# Side chains at the interface of a minibinder and a DUF1906 protein

The starting design was a helical minibinder of 93 residues, modelled against a DUF1906 domain-containing protein from Polyangium.

Target: MGSGRIIHFSPGTVGVDKTGAPIPSGSAKQLYGLGYRFALRGIGVPNVASSQAGQLTASELAGLFGAGLAVSLFQLNFLQRTIDAAQGTADANYLVEQAQAFGFPQNTGFTLWFDLEGSMAGASAGPLLDYVNAWAAAVTAGGFAAGIYTGKQSVLSGTAISNLPNDCAYWQAAQFLPYSMPARGYQMYQLYPAGRTIANIPVDVDVVQQDFLGGTTPFLGSASTSA

Starting design: SEEIQLRLDKVYSQMQHASLKERYILRKATPKSDSERVEKINKGFNELLKDQIDLFKEFDKKIKESDDVEKVFEELEKKFKEIYNEKVEEILS

A model of the two together, with the target as the first chain:
């Protein structure tokens, strides 16, 4: 697998994101043939086995690269834990460790994403904000850029999300209004409707974009992956 | 076809981005203390983005039923411009 190649796709380039079961290599090839260029896959949280069962695998990553797809990561969210700053740090450290194990490059500005959406709905806004701030700080301390998937989260206002102190990048969820829009805008849009079936697998469709500060999100490819 | 669906997805993304950029510009020009104008801008663009979702759903069906794809995309662009211009005018009024 050699040294990976960091890719910033042109605005308008499409890819998919998927939770749960791995993307089969046959489906990955079909996605590439249809014009999709990247896939985002989940990483679990520490000490929650069910979250880890649905995360990226090494053989899946090899298959995605073999199909010509570039890859990025998002951390799955889980509410069956105390939501506080300590948990945010622990979750981020796990994500950073997994990203390194999969060969994602530290100290390059590579973005790791947090899935901030409705499964966090049981948390109070204060503790959730403490969680997200600690998570972003730990991702940054781990040598990555922090990104937030802005799902249908009802407890954090758009102002609160816009003012996260670690200068996060943003990825817009498909199903809901951009009512919570961060001031810098989005580097990626998940398109309505969510939960499409493409290449015989359930996926969401995403489009990369340049945000209003000029930022774009990177993806990891193999040496032969095209931009 | 799946190639045509991808083209539709890209057009939809461009429409959404343009609307969010305009919201950004207007919000940046509006003092936070002017809560009535802030709410008018937020509400207006939320309505526009809902209308864009409905437009996308309409044209997703039209594409699947059409034998003239280019005409469908031309109609989509026209309708997007109509709802966009009307809503922005309303917000600025």
């Amino acid at each position: 697998m050699g040294s990976g190649r960091i890719i910033h796709f042109s605005p308008g380039t499409v890819g998919v994101d998927k939770t749960g079961a791995p993307i089969p290599s046959g489906s990955a090839k079909q996605l590439y043939g249809l014009g999709y260029r990247f896939a985002l896959r989940g990483i679990g949280v520490p000490n929650v086995a069910s979250s880890q069962a649905g995360q990226l695998t090494a053989s899946e990553l090899a298959g995605l690269f073999g199909a010509g797809l570039a890859v990025s990561l998002f951390q799955l969210n889980f509410l069956q834990r105390t939501i506080d700053a300590a948990q945010g740090t622990a979750d981020a450290n796990y994500l950073v460790e997994q990203a390194q194990a999969f060969g994602f490059p530290q100290n390059t500005g590579f973005t790791l994403w947090f899935d901030l959406e409705g499964s966090m709905a049981g948390a109070s806004a204060g503790p959730l904000l403490d969680y997200v701030n600690a998570w972003a700080a730990a991702v940054t301390a781990g040598g990555f850029a922090a990104g937030i998937y802005t799902g249908k989260q009802s407890v954090l206002s758009g102002t609160a999300i816009s003012n996260l102190p670690n200068d996060c990048a943003y990825w817009q969820a498909a199903q809901f209004l951009p009512y919570s829009m961060p001031a810098r805008g989005y580097q990626m849009y998940q398109l309505y409707p969510a939960g499409r079936t493409i290449a015989n697998i359930p996926v969401d469709v995403d489009v990369v974009q340049q945000d209003f500060l000029g930022g774009t999100t990177p993806f990891l490819g193999s040496a032969s992956t095209s931009a | 076809s799946e190639e045509i669906q991808l083209r539709l997805d890209k057009v939809y993304s461009q429409m959404q981005h343009a609307s969010l950029k305009e919201r950004y510009i207007l919000r940046k020009a509006t003092p936070k203390s002017d809560s009535e104008r802030v709410e008018k801008i937020n509400k207006g663009f939320n309505e526009l983005l809902k209308d864009q979702i409905d437009l996308f759903k309409e044209f997703d069906k039209k594409i699947k039923e059409s034998d003239d794809v280019e005409k469908v995309f031309e109609e989509l662009e026209k309708k997007f411009k109509e709802i966009y211009n009307e809503k922005v005018e309303e917000i600025l009024s």

The binder's first helix lay along the target, with L6 against target V14 and Y36, D9 in a salt bridge with target R196, and Y24 against target F212. Its second helix reached target Y179 and Y192. Every structure and outcome here was computed, with no experimental confirmation.

## Trial 1: Y12→L + L49→R

With the starting design as the baseline, Y12→L + L49→R kept predicted affinity about level. Leucine gave up the first-helix tyrosine's packing on target L191 and Y192, while arginine, on the second helix, settled against target F176. Loss and gain may have cancelled, and neither substitution was kept.

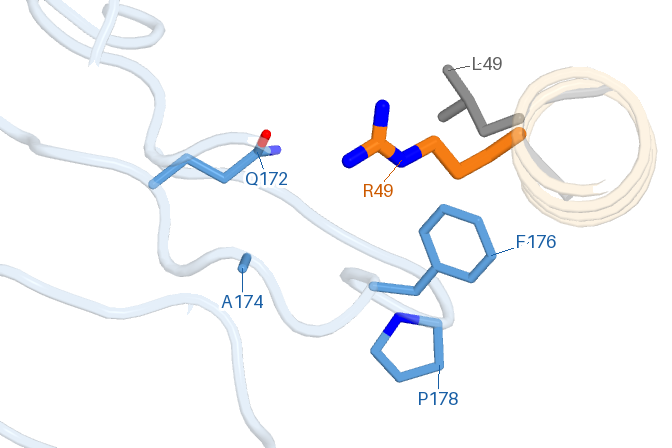
L49→R near target F176 and P178, with the old side chain gray, the new one orange and target residues blue. Only one of the repeated predictions is pictured each time, with dashes for its possible hydrogen bonds; a bond that most other predictions lack is treated as absent in the text.

## Trial 2: F56→Y

With F56→Y applied, predicted binding was maintained. This second-helix residue went from grazing target Y192 and P193 to packing against them, but binder R23 lost its hydrogen bond to the target's P178 backbone. The working design stayed unchanged.

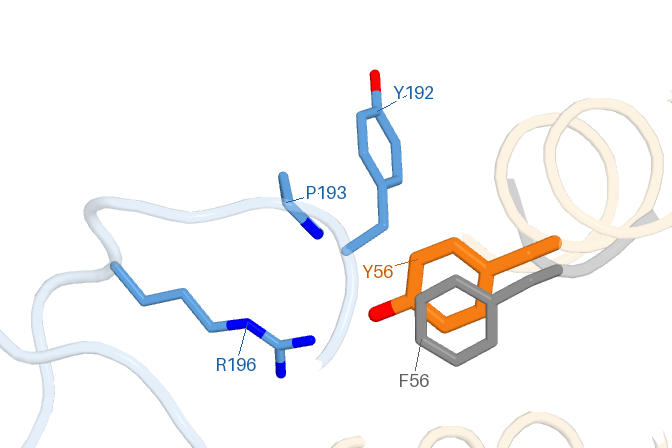
F56→Y beside target Y192, P193 and R196.

## Trial 3: L6→K

My read on L6→K was a large loss in predicted affinity. Leucine had rested on target V14, G35 and Y36, and with lysine the binder could not be placed reliably. That largely nonpolar patch probably accommodates a charge poorly.

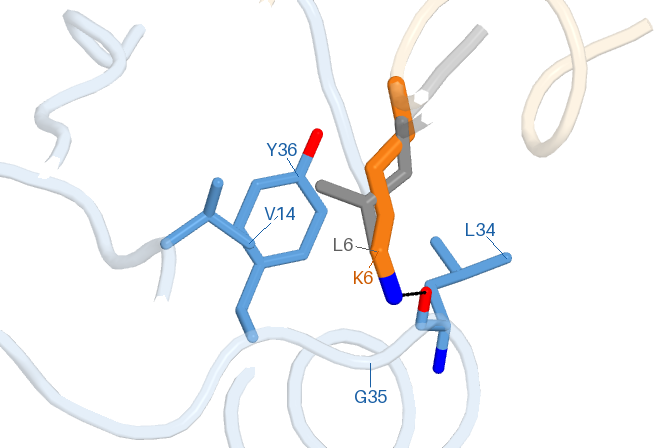
L6→K among target V14, L34, G35 and Y36.

## Trial 4: L20→Y + K21→F

When L20→Y + K21→F was introduced, the computed verdict was severe impairment. Late in the first helix, L20 had nestled among target M181, Y186 and Y189, with K21 against target F212. No dependable pose remained. The rings may have crowded the site, though neither could be blamed individually.

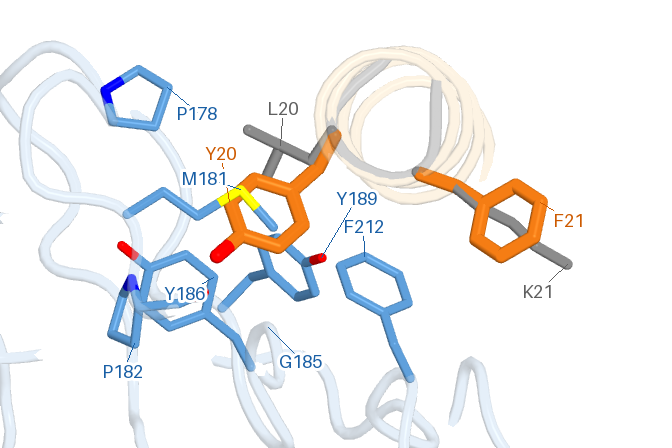
L20→Y + K21→F laid onto the earlier design's pose, near target M181, Y186, Y189 and F212.

## Trial 5: L6→Q

L6→Q was predicted to leave binding about unchanged. Glutamine exchanged leucine's packing for a hydrogen bond to the target's L34 backbone, and binder E2 gained one to target Y36. These bonds may have offset the lost packing, but the working design retained leucine.

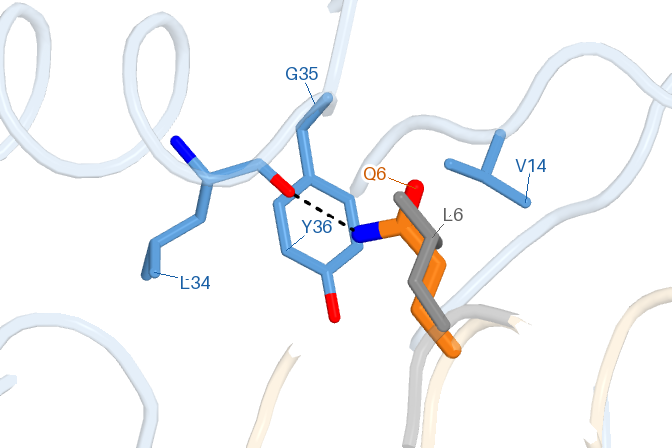
L6→Q beside target V14, L34 and Y36.

## Trial 6: K10→D + Y24→V

The thing to know about K10→D + Y24→V is that it greatly weakened the modelled interaction. On the first helix, K10 had lain against target V14, and Y24 against target A183 and F212. Both replacements were shorter, one reversed a charge, and no reliable placement emerged to distinguish their effects.

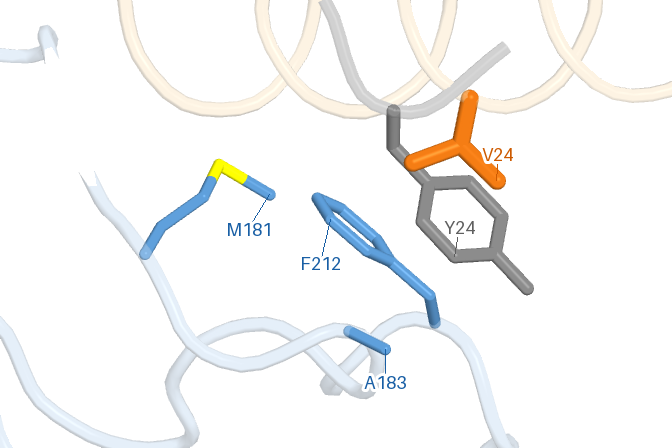
Y24→V near target M181, A183 and F212.

## Trial 7: K10→E

Relative to the working design, K10→E sharply lowered predicted affinity. Changing this residue alone left the binder's position uncertain. Lysine's long hydrocarbon stem probably suits target V14 better than a carboxylate does, and its positive charge may also matter.

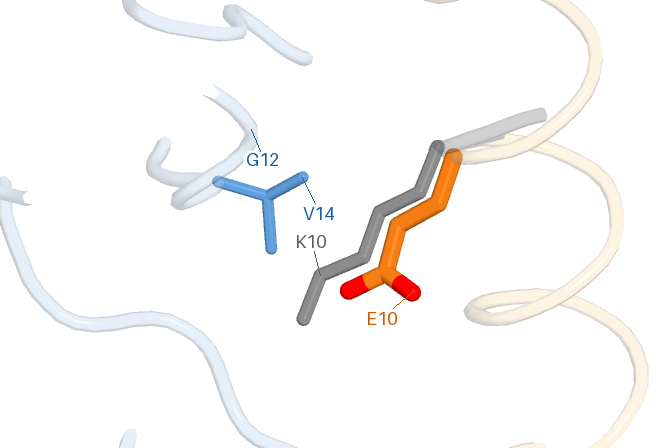
K10→E next to target G12 and V14.

## Trial 8: K10→V + S13→G

With K10→V + S13→G applied, predicted binding was reduced. Valine scarcely reached target V14. Glycine, one turn along, lost serine's packing on target V207, although its backbone hydrogen-bonded to target Y189. Lost packing or glycine's tendency to loosen helices could have been responsible.

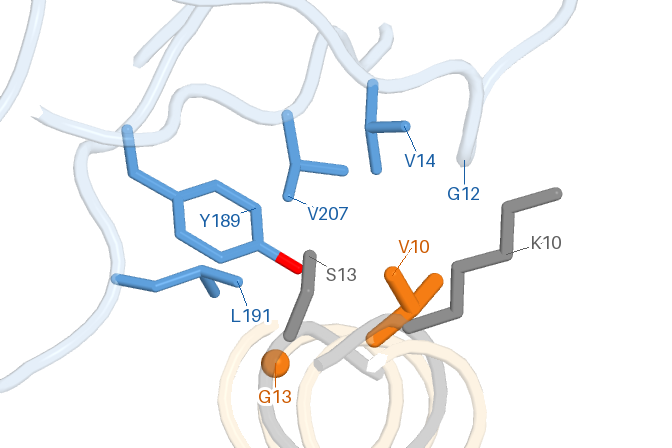
K10→V + S13→G near target V14, Y189 and V207.

## Trial 9: Y24→L

My read on Y24→L was a loss in predicted affinity. Leucine touched target A183 and F212 just as tyrosine had, so the contacts alone did not explain it. A flat aromatic ring may fit against F212 better than a branched chain.

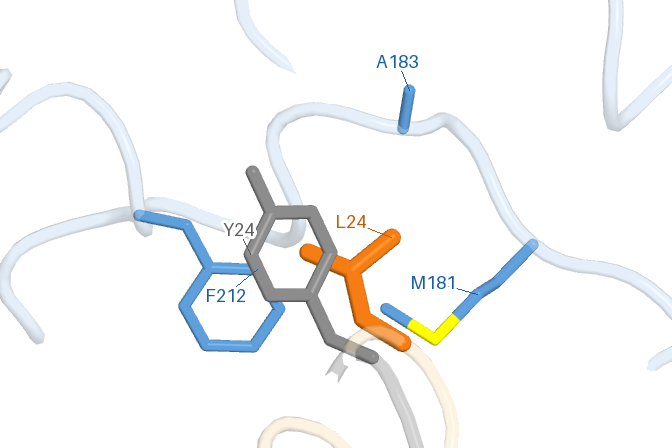
Y24→L beside target A183 and F212.

## Trial 10: Y12→D + Y24→R

Once Y12→D + Y24→R was introduced, the computed verdict was heavy impairment. Charges replaced the rings that had met target L191 and Y192 at one site and A183 and F212 at the other, and no convincing complex formed. Either charge could have been unwelcome against such hydrophobic partners.

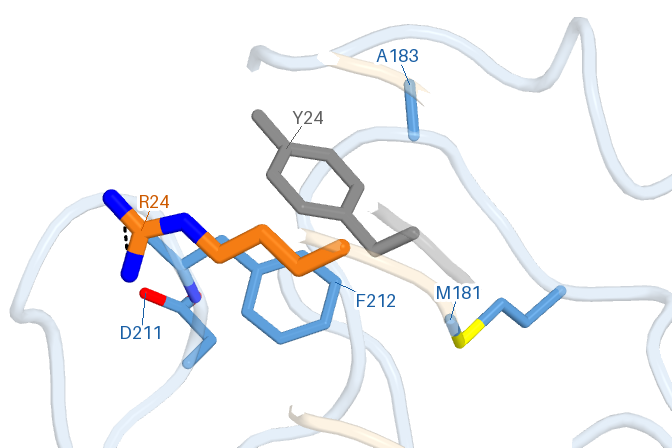
Y24→R near target M181, A183, D211 and F212.

## Trial 11: Y84→L

Y84→L was predicted to strengthen binding. Neither residue at this third-helix position made lasting contact with the target, and binder R23 lost its bond to the target's P178 backbone. The contacts did not explain the gain, which might reflect altered packing within the binder. This variant became the working design.

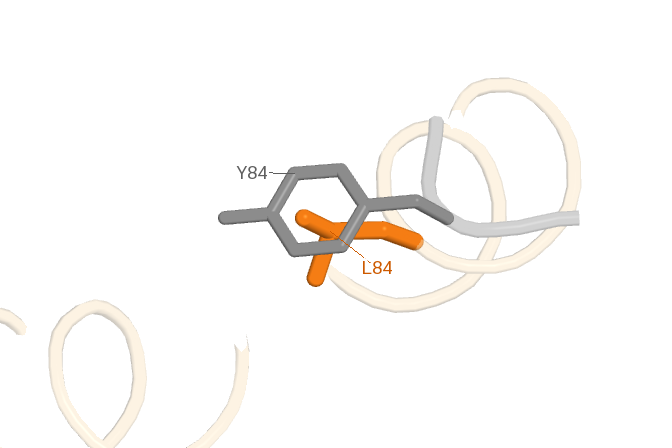
Y84→L, with no target residue close enough to be drawn.

## Trial 12: S13→D

What mattered about S13→D was that it greatly weakened the modelled interaction. Aspartate kept serine's contact with target V207 and added packing and a hydrogen bond with target Q209. The cost of burying a charge in the middle of the interface probably outweighed those additions.

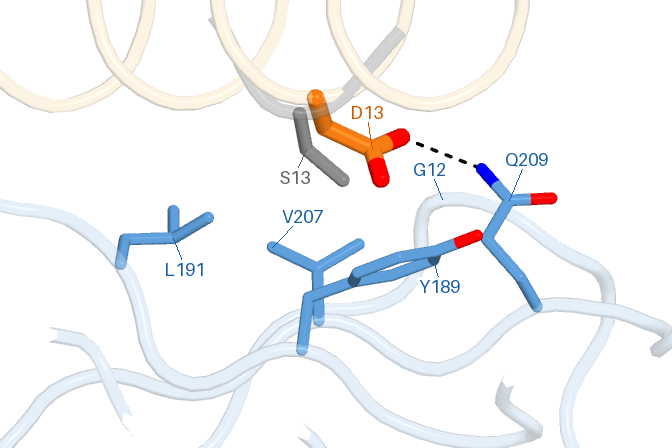
S13→D among target Y189, L191, V207 and Q209.

## Trial 13: L6→Q

With the working design now carrying L84, L6→Q lowered predicted affinity. Glutamine again bonded to the target's L34 backbone and this time touched Y36, but lacked leucine's contacts with target V14 and G35. Given the earlier neutral result, this polar exchange seemed at best to break even.

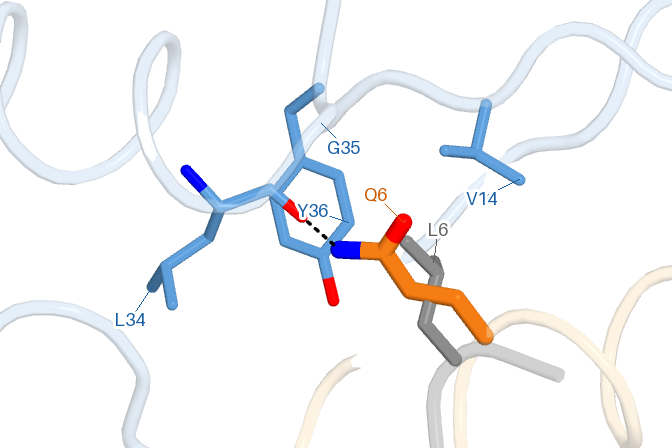
L6→Q near target V14, L34, G35 and Y36.

## Trial 14: K21→E

With K21→E applied, predicted binding was reduced. Glutamate still leaned on target F212, but binder H17 lost contact with that ring, and binder L49 shifted from target F176 to L177. An aromatic face may favor lysine's long stem and positive charge over an acid.

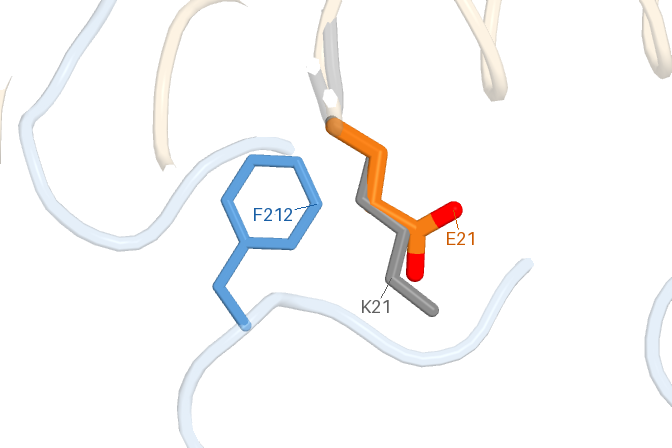
K21→E beside target F212.

## Trial 15: Y24→F + E39→N

My read on Y24→F + E39→N was a drop in predicted affinity. Phenylalanine kept tyrosine's contact with target F212 and also touched A183, while position 39, on the second helix, stayed clear of the target. The contacts offered no explanation, and either the missing hydroxyl or the distant substitution could have mattered.

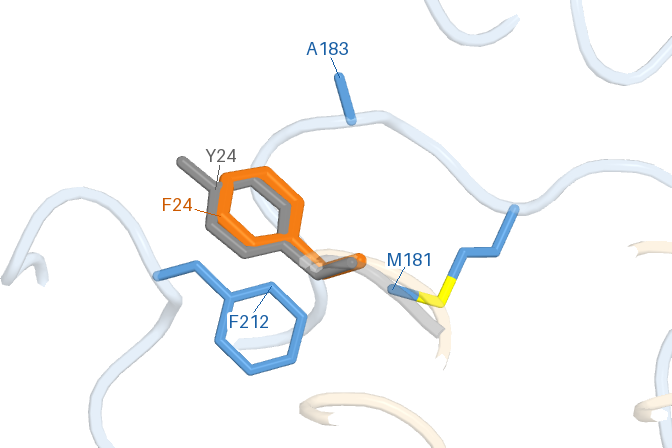
Y24→F near target M181, A183 and F212.

## Trial 16: L6→I + R23→E

When L6→I + R23→E was introduced, the computed verdict was improvement. Isoleucine preserved hydrophobic packing on target V14 and Y36, trading G35 for L34. Late in the same helix, glutamate stayed against target M181 but gave up arginine's contact with S180 and its bond to the Y179 backbone. Neither substitution could be credited alone, and both entered the working design.

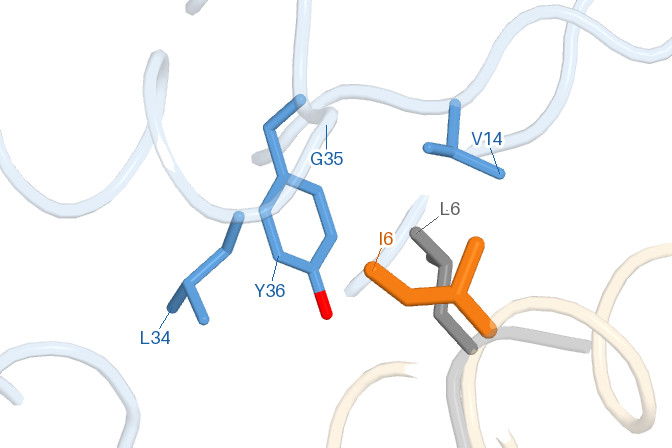
L6→I among target V14, L34, G35 and Y36.

## Trial 17: I53→L

I53→L was predicted to strengthen binding. On the second helix, leucine kept isoleucine's contact with target Y192 and let go of F176. Elsewhere, binder I6 left target L34, and binder H17 gained a hydrogen bond to the target's Q210 backbone. Leucine's different branching may have let the helices settle more favorably, and it was carried forward.

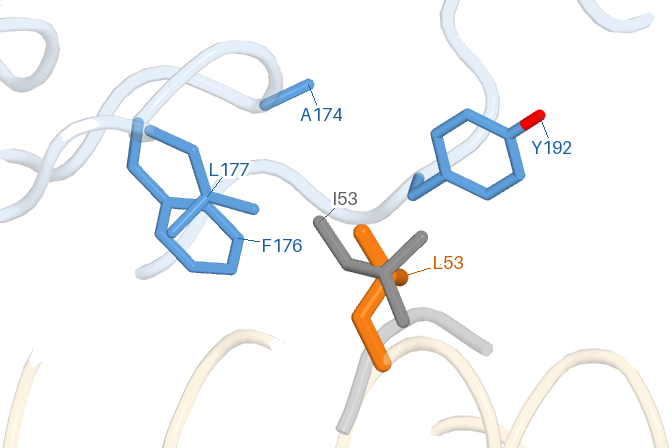
I53→L near target F176, L177 and Y192.

## What this target wants from a binder

The best design overall carried L6→I + R23→E + I53→L + Y84→L. Its predicted binding was far better than the starting design's, and its interface was modelled with confidence.

Final design: SEEIQIRLDKVYSQMQHASLKEEYILRKATPKSDSERVEKINKGFNELLKDQLDLFKEFDKKIKESDDVEKVFEELEKKFKEILNEKVEEILS

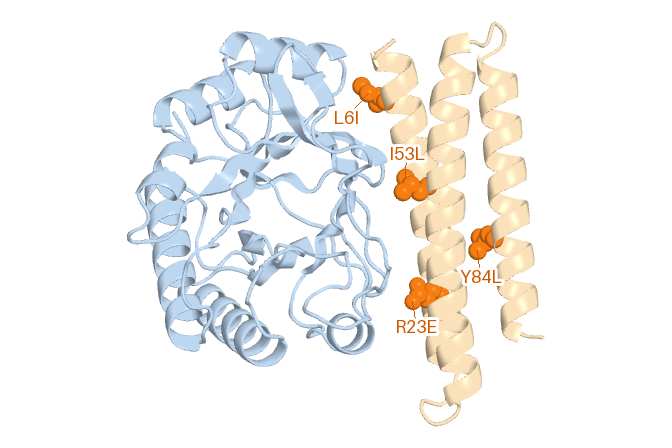
The final complex, with the target pale blue, the binder pale orange and side chains that differ from the start as orange spheres.

The predictions favored a first helix that covers the target's nonpolar surface. They pointed to isoleucine or leucine at binder position 6 against target V14 and Y36, lysine at 10 against V14, and a small, uncharged serine at 13 against V207. Farther along, they retained leucine at 20 among target Y179, M181, Y186 and Y189, with lysine at 21 and tyrosine at 24 against F212.

Polar contacts accompanied this packing: binder D9 with target R196, Q16 with Q172, H17 with Y189 and the Q210 backbone, and E23 with Y179. The first three binder positions were never varied, so their importance remained untested. Leucine was favored at 53, against target Y192, and at 84, away from the interface.

The predictions argued against lysine at 6, acids at 10, 13 or 21, leucine at 24, and aromatic rings at 20 and 21 together. They also cautioned against judging a substitution by its new contacts, since aspartate at 13 gained a hydrogen bond while modelled binding fell steeply.